# Reading an antibody interface with an HxlR-type protein

A tryptophan, the largest of the amino acids, sits on a helix of this binding site, close to charged side chains and an aromatic strand surface. The target is an HTH hxlR-type domain-containing protein from Bacillota, and the binder is an antibody Fv. All structures here were modelled, so every effect on binding is a prediction rather than a measurement.

Target sequence: MKIRSEFTCPLEVTLDMISGKWKPIIIWRLRLGKQQLSTLNKDIQGINQKMLIQHLSELIECGIVEKITYGGYPLKVEYFLTELGWKFLRGLEVFQKIGQEYLGQYDNKSFLSNAR

Starting design: VH: EVQLLESGGGLVQPGGSLRLSCAASGFTVSSYPMSWVRQAPGKGLEWVSSILEDNGAIYYADSVKGRFTISRDNSKNTLYLQMNSLRAEDTAVYYCARVSGDYPKGGFTMDVWGQGTTVTVSS VL: QAVLTQPASLSASPGASASLTCTLRSGFSVGLYFIYWYQQKPGSPPQYLLRYDTDSDKQQGSGVPSRFSGSKDASANAGILLISGLQSEDEADYYCMIRHIGKSVFGGGTKLTVL

Structure prediction before any mutation:
């Protein structure tokens, strides 16, 4: 993933770091601390494991996420937010709240099963 | 009570090797990120190396990368710093420190420190 | 150039306040970093004091008096440790620290003298 070299607004930089359908959602799911790859894959409906690993690698390259690899069997890997990742999360909390309010214009029980 | 006790310091000639130990009590060393921080005589603190919990990522200061190796032995609840190719500028008191178990949510807080062990590198 | 710069020394009277600065090098923005503060008394290891990011995201170390507080001065690109109501036991060396790309970086330290 690359941050554009020419931009008109600092927001373009932060959006390039977390751009795409999945990266903001991955950051959101890491809000509770360290998470296994399998848990993230289960919690993010529609993402396949290859895409999840690719996006995590890009978030690690940007300094938003860190990875812990455990020895032994079965092989265990956990991911967590860095200090910079935590700052991105605080911004995403605002977006999450707006999303909740937007969905509240409909029957929110049909849209919001576990987002609260 | 949570405690850290460093040992293994001493006098060594340039090019020599030492292994520092940091014995932990009151907590499991593998469950916390751990760091080595050194302080040359009359100087400030310099971070040397960190290891994240449970065989996690390892980080080194540029000044020691390739010469020093951080590790731990969970059966002995002990953190190690293997120091090779020692130089005069490595002369310092070496502290081990535990990072708070709330990492990363609580930041990289070094909340428990040992009393240090002295390494002197002189010809 | 050092990533973090602290004045080498600072003196203040008992009962007064001391403001210790930790200035980040050009290319580092204080707004992007947690600023950690440590106290070291002669002959002793460092002790954690506090960390500061924003007024809503900060932490005081266990047993650290509330007269120690953190802040940031964005125009100076600096973290600040404020010690109010200075007492003789506050005479110590004070270090700031940040974490950058998996590495911890300390400032050079400030020796605080209480006269």
């Amino acid at each position: 993933m690359k941050i554009r070299s020419e931009f008109t607004c600092p927001l373009e930089v932060t959006l390039d770091m977390i751009s795409g359908k999945w990266k903001p959602i991955i950051i959101w799911r890491l809000r509770l601390g360290k998470q296994q790859l399998s848990t993230l894959n289960k919690d993010i409906q529609g993402i396949n494991q290859k895409m999840l690993i690719q996006h995590l690698s890009e978030l690690i390259e940007c300094g938003i996420v860190e990875k812990i690899t455990y020895g032994g069997y079965p092989l265990k890997v956990e991911y967590f937010l860095t200090e910079l990742g935590w700052k991105f999360l605080r911004g995403l909390e605002v977006f999450q709240k707006i999303g909740q309010e937007y969905l509240g214009q409909y029957d929110n029980k049909s849209f919001l099963s576990n987002a609260r | 009570e949570v405690q850290l006790l460093e040992s293994g310091g001493g006098l060594v000639q340039p090019g020599g090797s030492l292994r520092l130990s940091c014995a932990a009590s009151g907590f499991t060393v593998s469950s916390y990120p751990m760091s080595w921080v050194r302080q040359a005589p009359g100087k400030g603190l310099e971070w040397v190396s960190s290891i994240l919990e449970d065989n996690g990522a390892i980080y080194y200061a540029d000044s020691v990368k390739g010469r020093f190796t951080i590790s731990r032995d969970n059966s002995k609840n002990t953190l190690y710093l293997q120091m090779n190719s020692l130089r005069a500028e490595d002369t310092a008191v070496y502290y081990c420190a535990r990072v708070s178990g709330d990492y990363p949510k609580g930041g990289f807080t070094m909340d428990v420190w040992g009393q240090g062990t002295t390494v002197t590198v002189s010809s | 150039q050092a990533v973090l710069t602290q004045p080498a020394s600072l003196s203040a009277s008992p009962g007064a306040s001391a403001s210790l600065t930790c200035t980040l090098r050009s290319g580092f923005s204080v707004g992007l970093y947690f600023i950690y503060w440590y106290q070291q008394k002669p002959g002793s290891p460092p002790q954690y004091l506090l960390r500061y990011d924003t007024d809503s995201d900060k932490q005081q170390g266990s047993g650290v008096p509330s007269r120690f507080s953190g802040s940031k001065d964005a125009s100076a690109n600096a973290g600040i440790l404020l010690i109010s109501g200075l007492q003789s036991e506050d005479e110590a060396d004070y270090y700031c620290m940040i974490r950058h790309i998996g590495k911890s970086v300390f400032g050079g330290g400030t020796k605080l003298t209480v006269l």

VH and VL mark the binder's residues, numbered sequentially along each chain. Each mutant was made from the working design, the best one up to that point.

## 1. VL Arg99 to Asn

VL Arg99, in CDR-L3, only grazed target Glu83. With Asn, predicted binding came out far weaker than for the starting design. The complex could not be modelled reliably, but a long, positive side chain may suit this acidic neighbourhood.

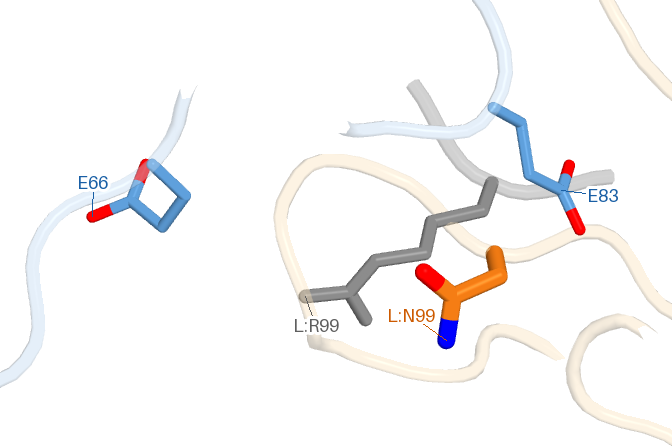
VL Arg99 (gray) to Asn (orange), with target Glu66 and Glu83 (blue). Here and below, any dashes link polar atoms that lie close in one sampled model; the description keeps to bonds found in a majority of the models.

## 2. VH Ala57 to Trp

VH Ala57, in CDR-H2, had no consistent contact with the target. The binder with Trp was expected to bind far less avidly than the working design. No dependable pose emerged, perhaps because the indole was too large for the space.

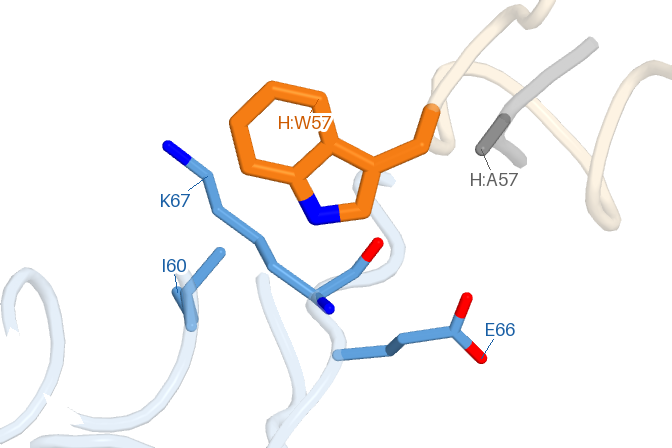
VH Ala57 to Trp, with target Ile60, Glu66 and Lys67.

## 3. VH Leu52 to Phe

VH Leu52, in CDR-H2, rested against target Phe80. The Phe mutant was predicted to bind more avidly than the working design and replaced it. The ring reached both target Ile68 and Phe80, while VH Glu53 stopped packing against target Lys34. Broader coverage of the hydrophobic strand surface probably outweighed that loss.

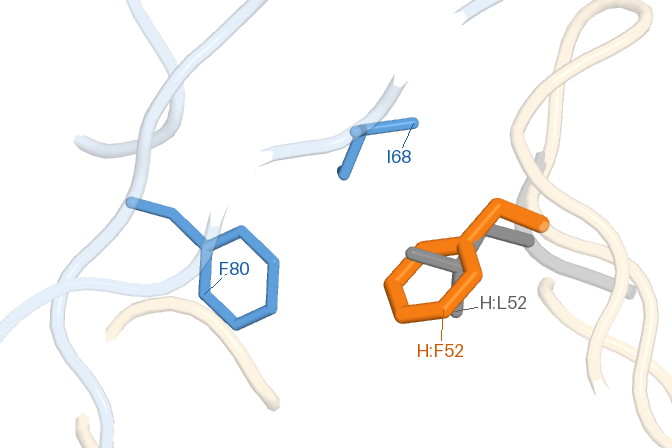
VH Leu52 to Phe, with target Ile68 and Phe80, the old binder overlaid on the new pose.

## 4. VH Tyr59 to Lys

VH Tyr59, in CDR-H2, hydrogen-bonded to target Glu66. In the model, the Lys variant engaged the target more strongly than the working design did, and the edit was kept. Lys only brushed target Glu66, so direct contacts did not explain the gain. Longer-range attraction between opposite charges may have contributed.

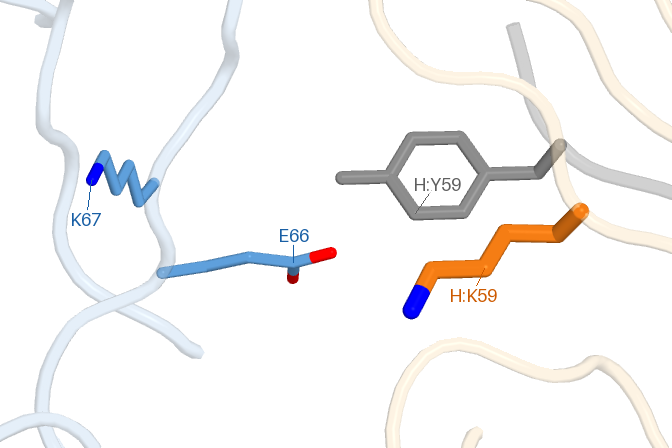
VH Tyr59 to Lys, with target Glu66 and Lys67.

## 5. VH Gly56 to Ser

VH Gly56, in CDR-H2, lightly touched target Ile68, Thr69 and Tyr70. With Ser, computed binding came out far weaker than for the working design. The pose was uncertain. Glycine allows tight approaches and unusual backbone angles, either of which this loop may have needed.

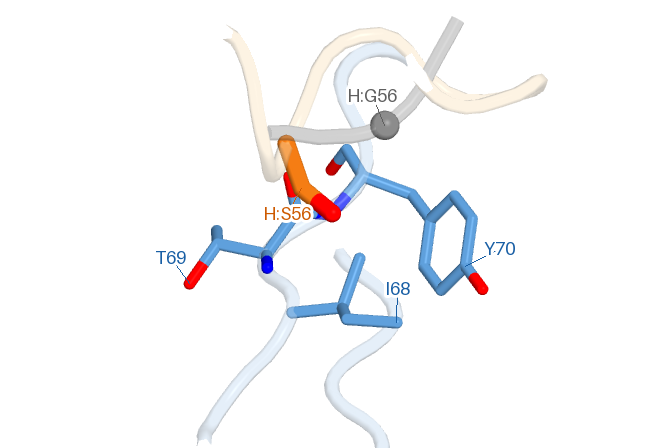
VH Gly56 to Ser, overlaid on the earlier pose, with target Ile68, Thr69 and Tyr70.

## 6. VL Leu32 to Glu

VL Leu32, in CDR-L1, skimmed the target helix at Leu84 and Lys87. The binder with Glu was expected to bind far less avidly than the working design. It could not be placed reliably. Leucine's nonpolar shape may have mattered more than any attraction to the nearby lysine.

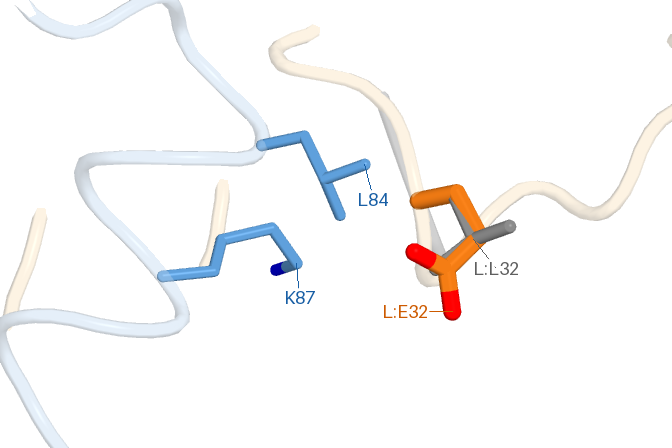
VL Leu32 to Glu, overlaid on the earlier pose, with target Leu84 and Lys87.

## 7. VH Gly107 to Glu

VH Gly107, in CDR-H3, lay just within reach of target Glu83. The Glu mutant was predicted to bind far less avidly than the working design. No convincing complex resulted, and both crowding and repulsion between acids were plausible causes.

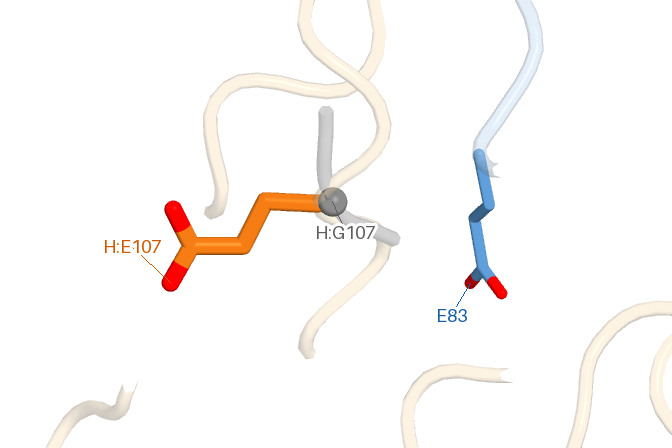
VH Gly107 to Glu, with target Glu83.

## 8. VH Asn55 to His

VH Asn55, in CDR-H2, brushed target Tyr70 and Gly71. As modelled, the His variant engaged the target less strongly than the working design did. It grazed the same residues along with target Thr69, and these faint contacts offered no clear explanation.

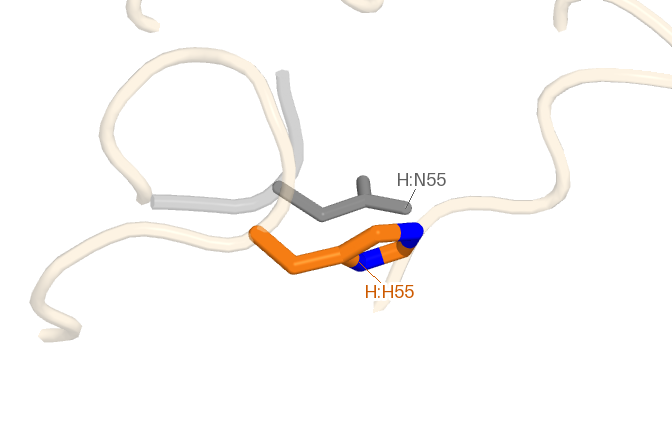
VH Asn55 to His, with no target residue near enough to draw.

## 9. VL Phe34 to Thr

VL Phe34, in CDR-L1, lay against target Glu83 and Trp86 and made a backbone hydrogen bond to that glutamate. With Thr, predicted binding came out far weaker than for the working design. No reliable pose was found, and the small side chain probably could not cover the helix as a ring did.

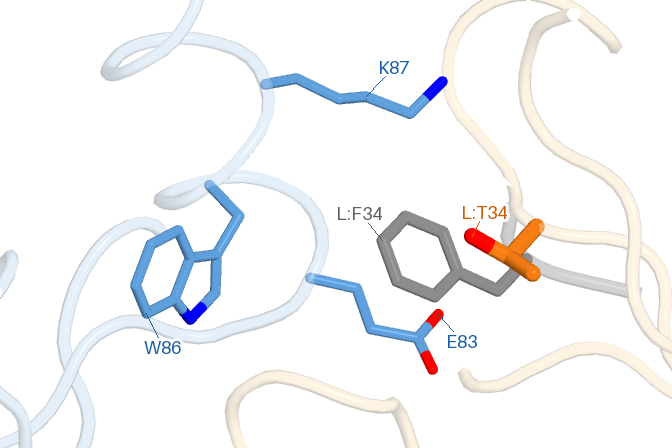
VL Phe34 to Thr, with target Glu83, Trp86 and Lys87.

## 10. VH Asp54 to Ile

VH Asp54, in CDR-H2, leaned on target Tyr70. The binder with Ile was expected to bind far less avidly than the working design. Its placement was unresolved. Aspartate may have supported the loop's turn or complemented nearby target lysines in ways a branched hydrocarbon could not.

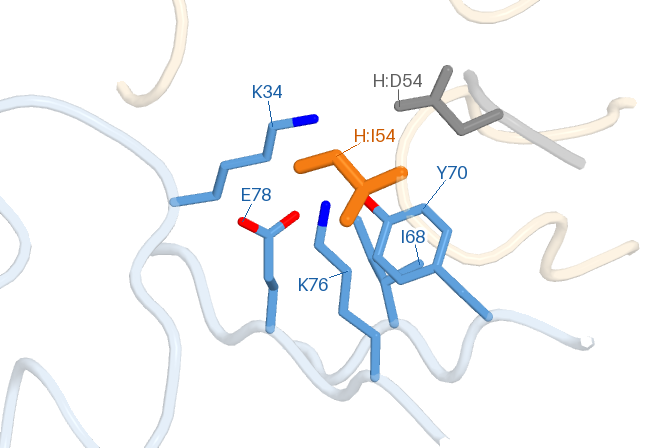
VH Asp54 to Ile, overlaid on the earlier pose, with target Lys34, Ile68, Tyr70, Lys76 and Glu78.

## 11. VH Tyr103 to Trp

VH Tyr103, in CDR-H3, packed against target Phe80. The Trp mutant was predicted to bind less avidly than the working design. Trp spread across target Lys34, Ile68 and Phe80. VH Pro104 also gained packing against target Phe80, but VH Phe52 lost it, suggesting that the larger ring disturbed a better arrangement.

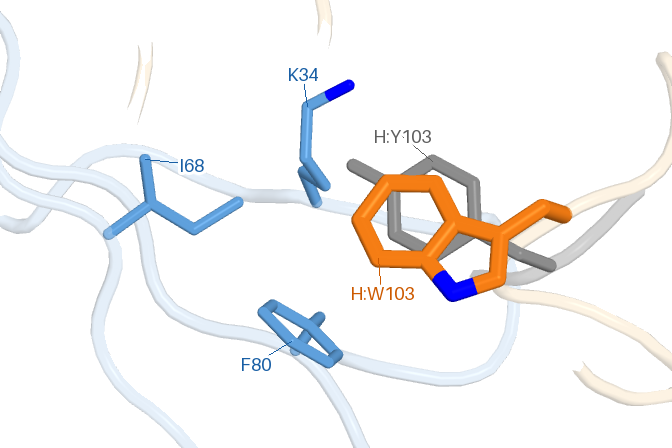
VH Tyr103 to Trp, with target Lys34, Ile68 and Phe80.

## 12. VL Leu32 to His

VL Leu32 made only glancing contact with target Leu84 and Lys87. In the model, the His variant engaged the target far less strongly than the working design did. It gave no trustworthy pose, and a flat, polar ring was perhaps a poor substitute for an aliphatic side chain.

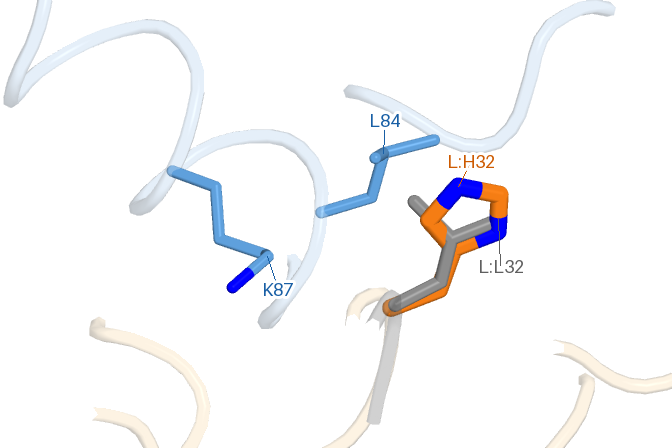
VL Leu32 to His, overlaid on the earlier pose, with target Leu84 and Lys87.

## 13. VH Lys105 to Glu

VH Lys105, in CDR-H3, rested on target Trp86. With Glu, computed binding came out far weaker than for the working design. Glu still met the tryptophan, but VH Asp54 lost its packing against target Tyr70. An electron-rich indole generally favors a neighbouring cation over an anion, so the charge reversal was probably costly.

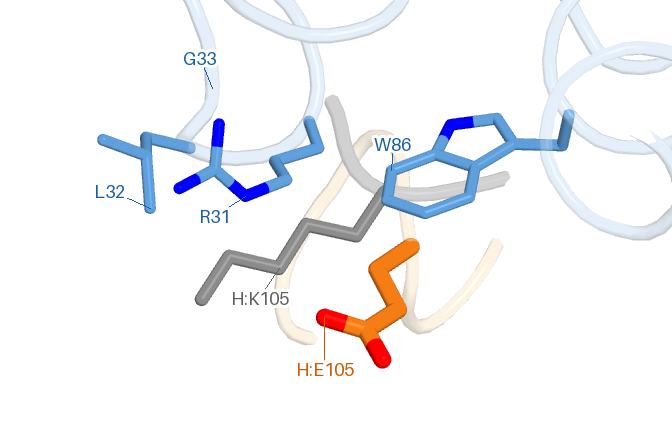
VH Lys105 to Glu, with target Arg31, Leu32, Gly33 and Trp86.

## 14. VL Asp53 to Tyr

VL Asp53, in CDR-L2, formed a salt bridge with target Lys87. The binder with Tyr was expected to bind far less avidly than the working design. The complex was poorly defined, plausibly because a bulky, neutral ring had replaced the lysine's charge partner.

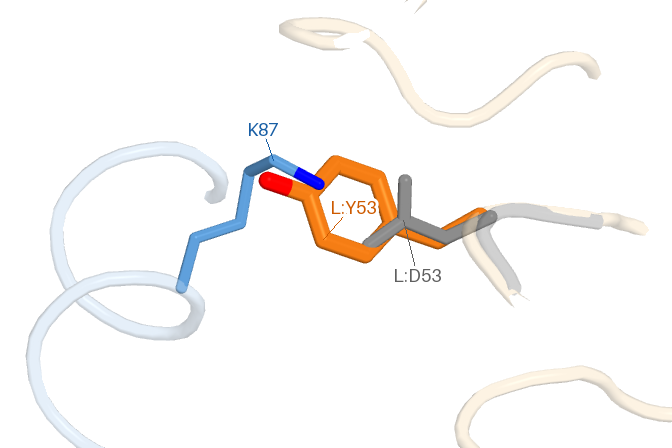
VL Asp53 to Tyr, overlaid on the earlier pose, with target Lys87.

## 15. VH Ala57 to Thr

In the working design, VH Ala57 now grazed target Ile68 and Thr69. The Thr mutant was predicted to bind more avidly and became the working design. The new residue packed against target Ile68 and hydrogen-bonded to the backbone of target Thr69 through both its own backbone and its hydroxyl. A compact side chain bearing a methyl and a hydroxyl apparently fitted this strand where Trp had not.

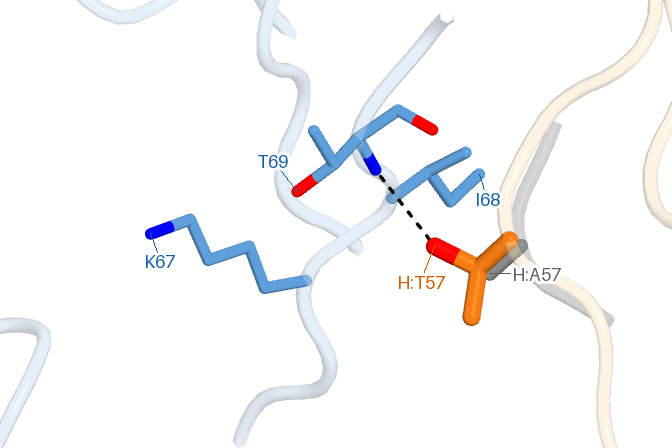
VH Ala57 to Thr, with target Lys67, Ile68 and Thr69.

## 16. VL Phe34 to Trp

VL Phe34 still covered target Glu83 and Trp86, with its backbone hydrogen bond to the glutamate. As modelled, the Trp variant engaged the target about as strongly as the working design did, and Phe was retained. Trp preserved those contacts, while VL Asp57 gained a salt bridge with target Arg90 that brought no evident net benefit. Either aromatic ring seemed sufficient.

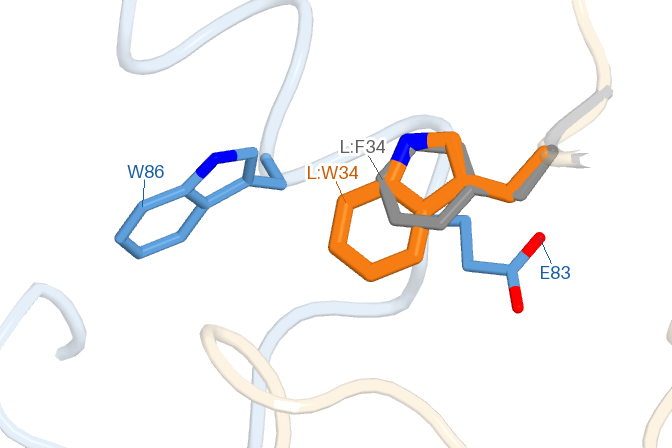
VL Phe34 to Trp, with target Glu83 and Trp86.

## 17. VL Leu32 to Asp

VL Leu32 sat at the fringe of target Leu84 and Lys87. With Asp, predicted binding came out far weaker than for the working design, and the pose was unreliable. Such light contacts did not explain the losses with Glu, His and Asp, so leucine may also have supported its own loop.

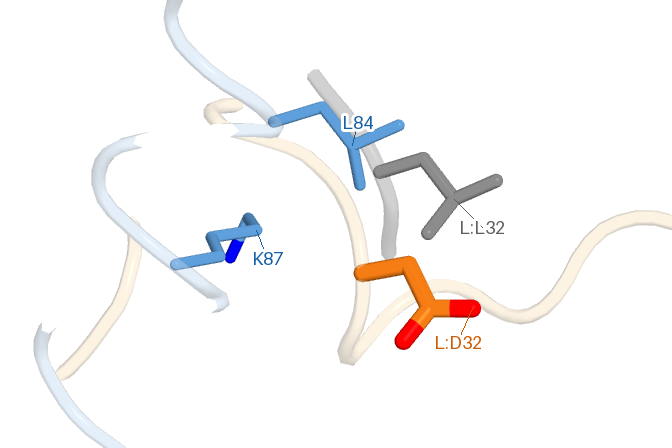
VL Leu32 to Asp, with target Leu84 and Lys87.

## What the target asks of a binder

The best design combined VH Leu52 to Phe, VH Tyr59 to Lys and VH Ala57 to Thr. It was predicted to bind far more strongly than the start, and its interface was modelled with confidence.

Final design: VH: EVQLLESGGGLVQPGGSLRLSCAASGFTVSSYPMSWVRQAPGKGLEWVSSIFEDNGTIKYADSVKGRFTISRDNSKNTLYLQMNSLRAEDTAVYYCARVSGDYPKGGFTMDVWGQGTTVTVSS VL: QAVLTQPASLSASPGASASLTCTLRSGFSVGLYFIYWYQQKPGSPPQYLLRYDTDSDKQQGSGVPSRFSGSKDASANAGILLISGLQSEDEADYYCMIRHIGKSVFGGGTKLTVL

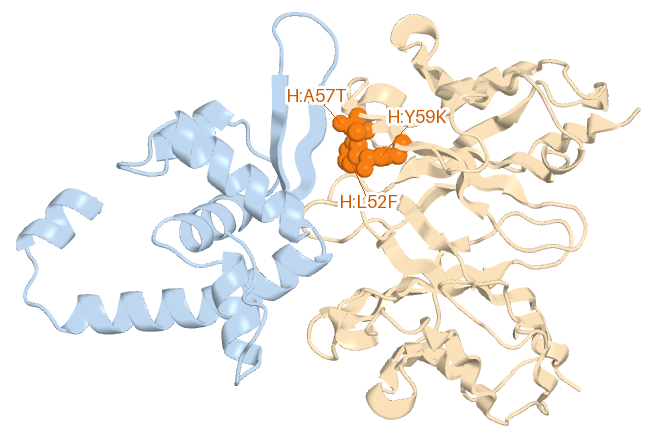
The final complex, with the target pale blue, the binder pale orange and side chains that differ from the start as orange spheres.

On the strands, the predictions favored aromatic cover for target Ile68 and Phe80, supplied by VH Phe52 and Tyr103, with VH Phe108 also meeting the target's phenylalanine. They favored a compact hydrogen-bonding residue, VH Thr57, beside target Thr69, and VH Asp54 against target Tyr70. Positive charge appeared to suit target Glu66, which lay near VH Lys59 and formed a salt bridge with VL Arg99. On a nearby loop, target Lys34 paired with the acidic VH Glu53.

On the helix, they favored an aromatic ring at VL position 34 over target Glu83 and Trp86, VH Lys105 against that tryptophan, and the acidic VL Asp53 opposite target Lys87. VL Tyr36 and the backbone of VL Gly31 added hydrogen bonds to target Glu83 and Lys87, respectively.

The predictions argued against Trp at VH positions 57 and 103, a small residue at VL position 34, and giving up the charges of VH Asp54, VH Lys105, VL Asp53 or VL Arg99. They also favored keeping VH Asn55, VH Gly56, VH Gly107 and VL Leu32, where a light touch on the target did not make the position free to change.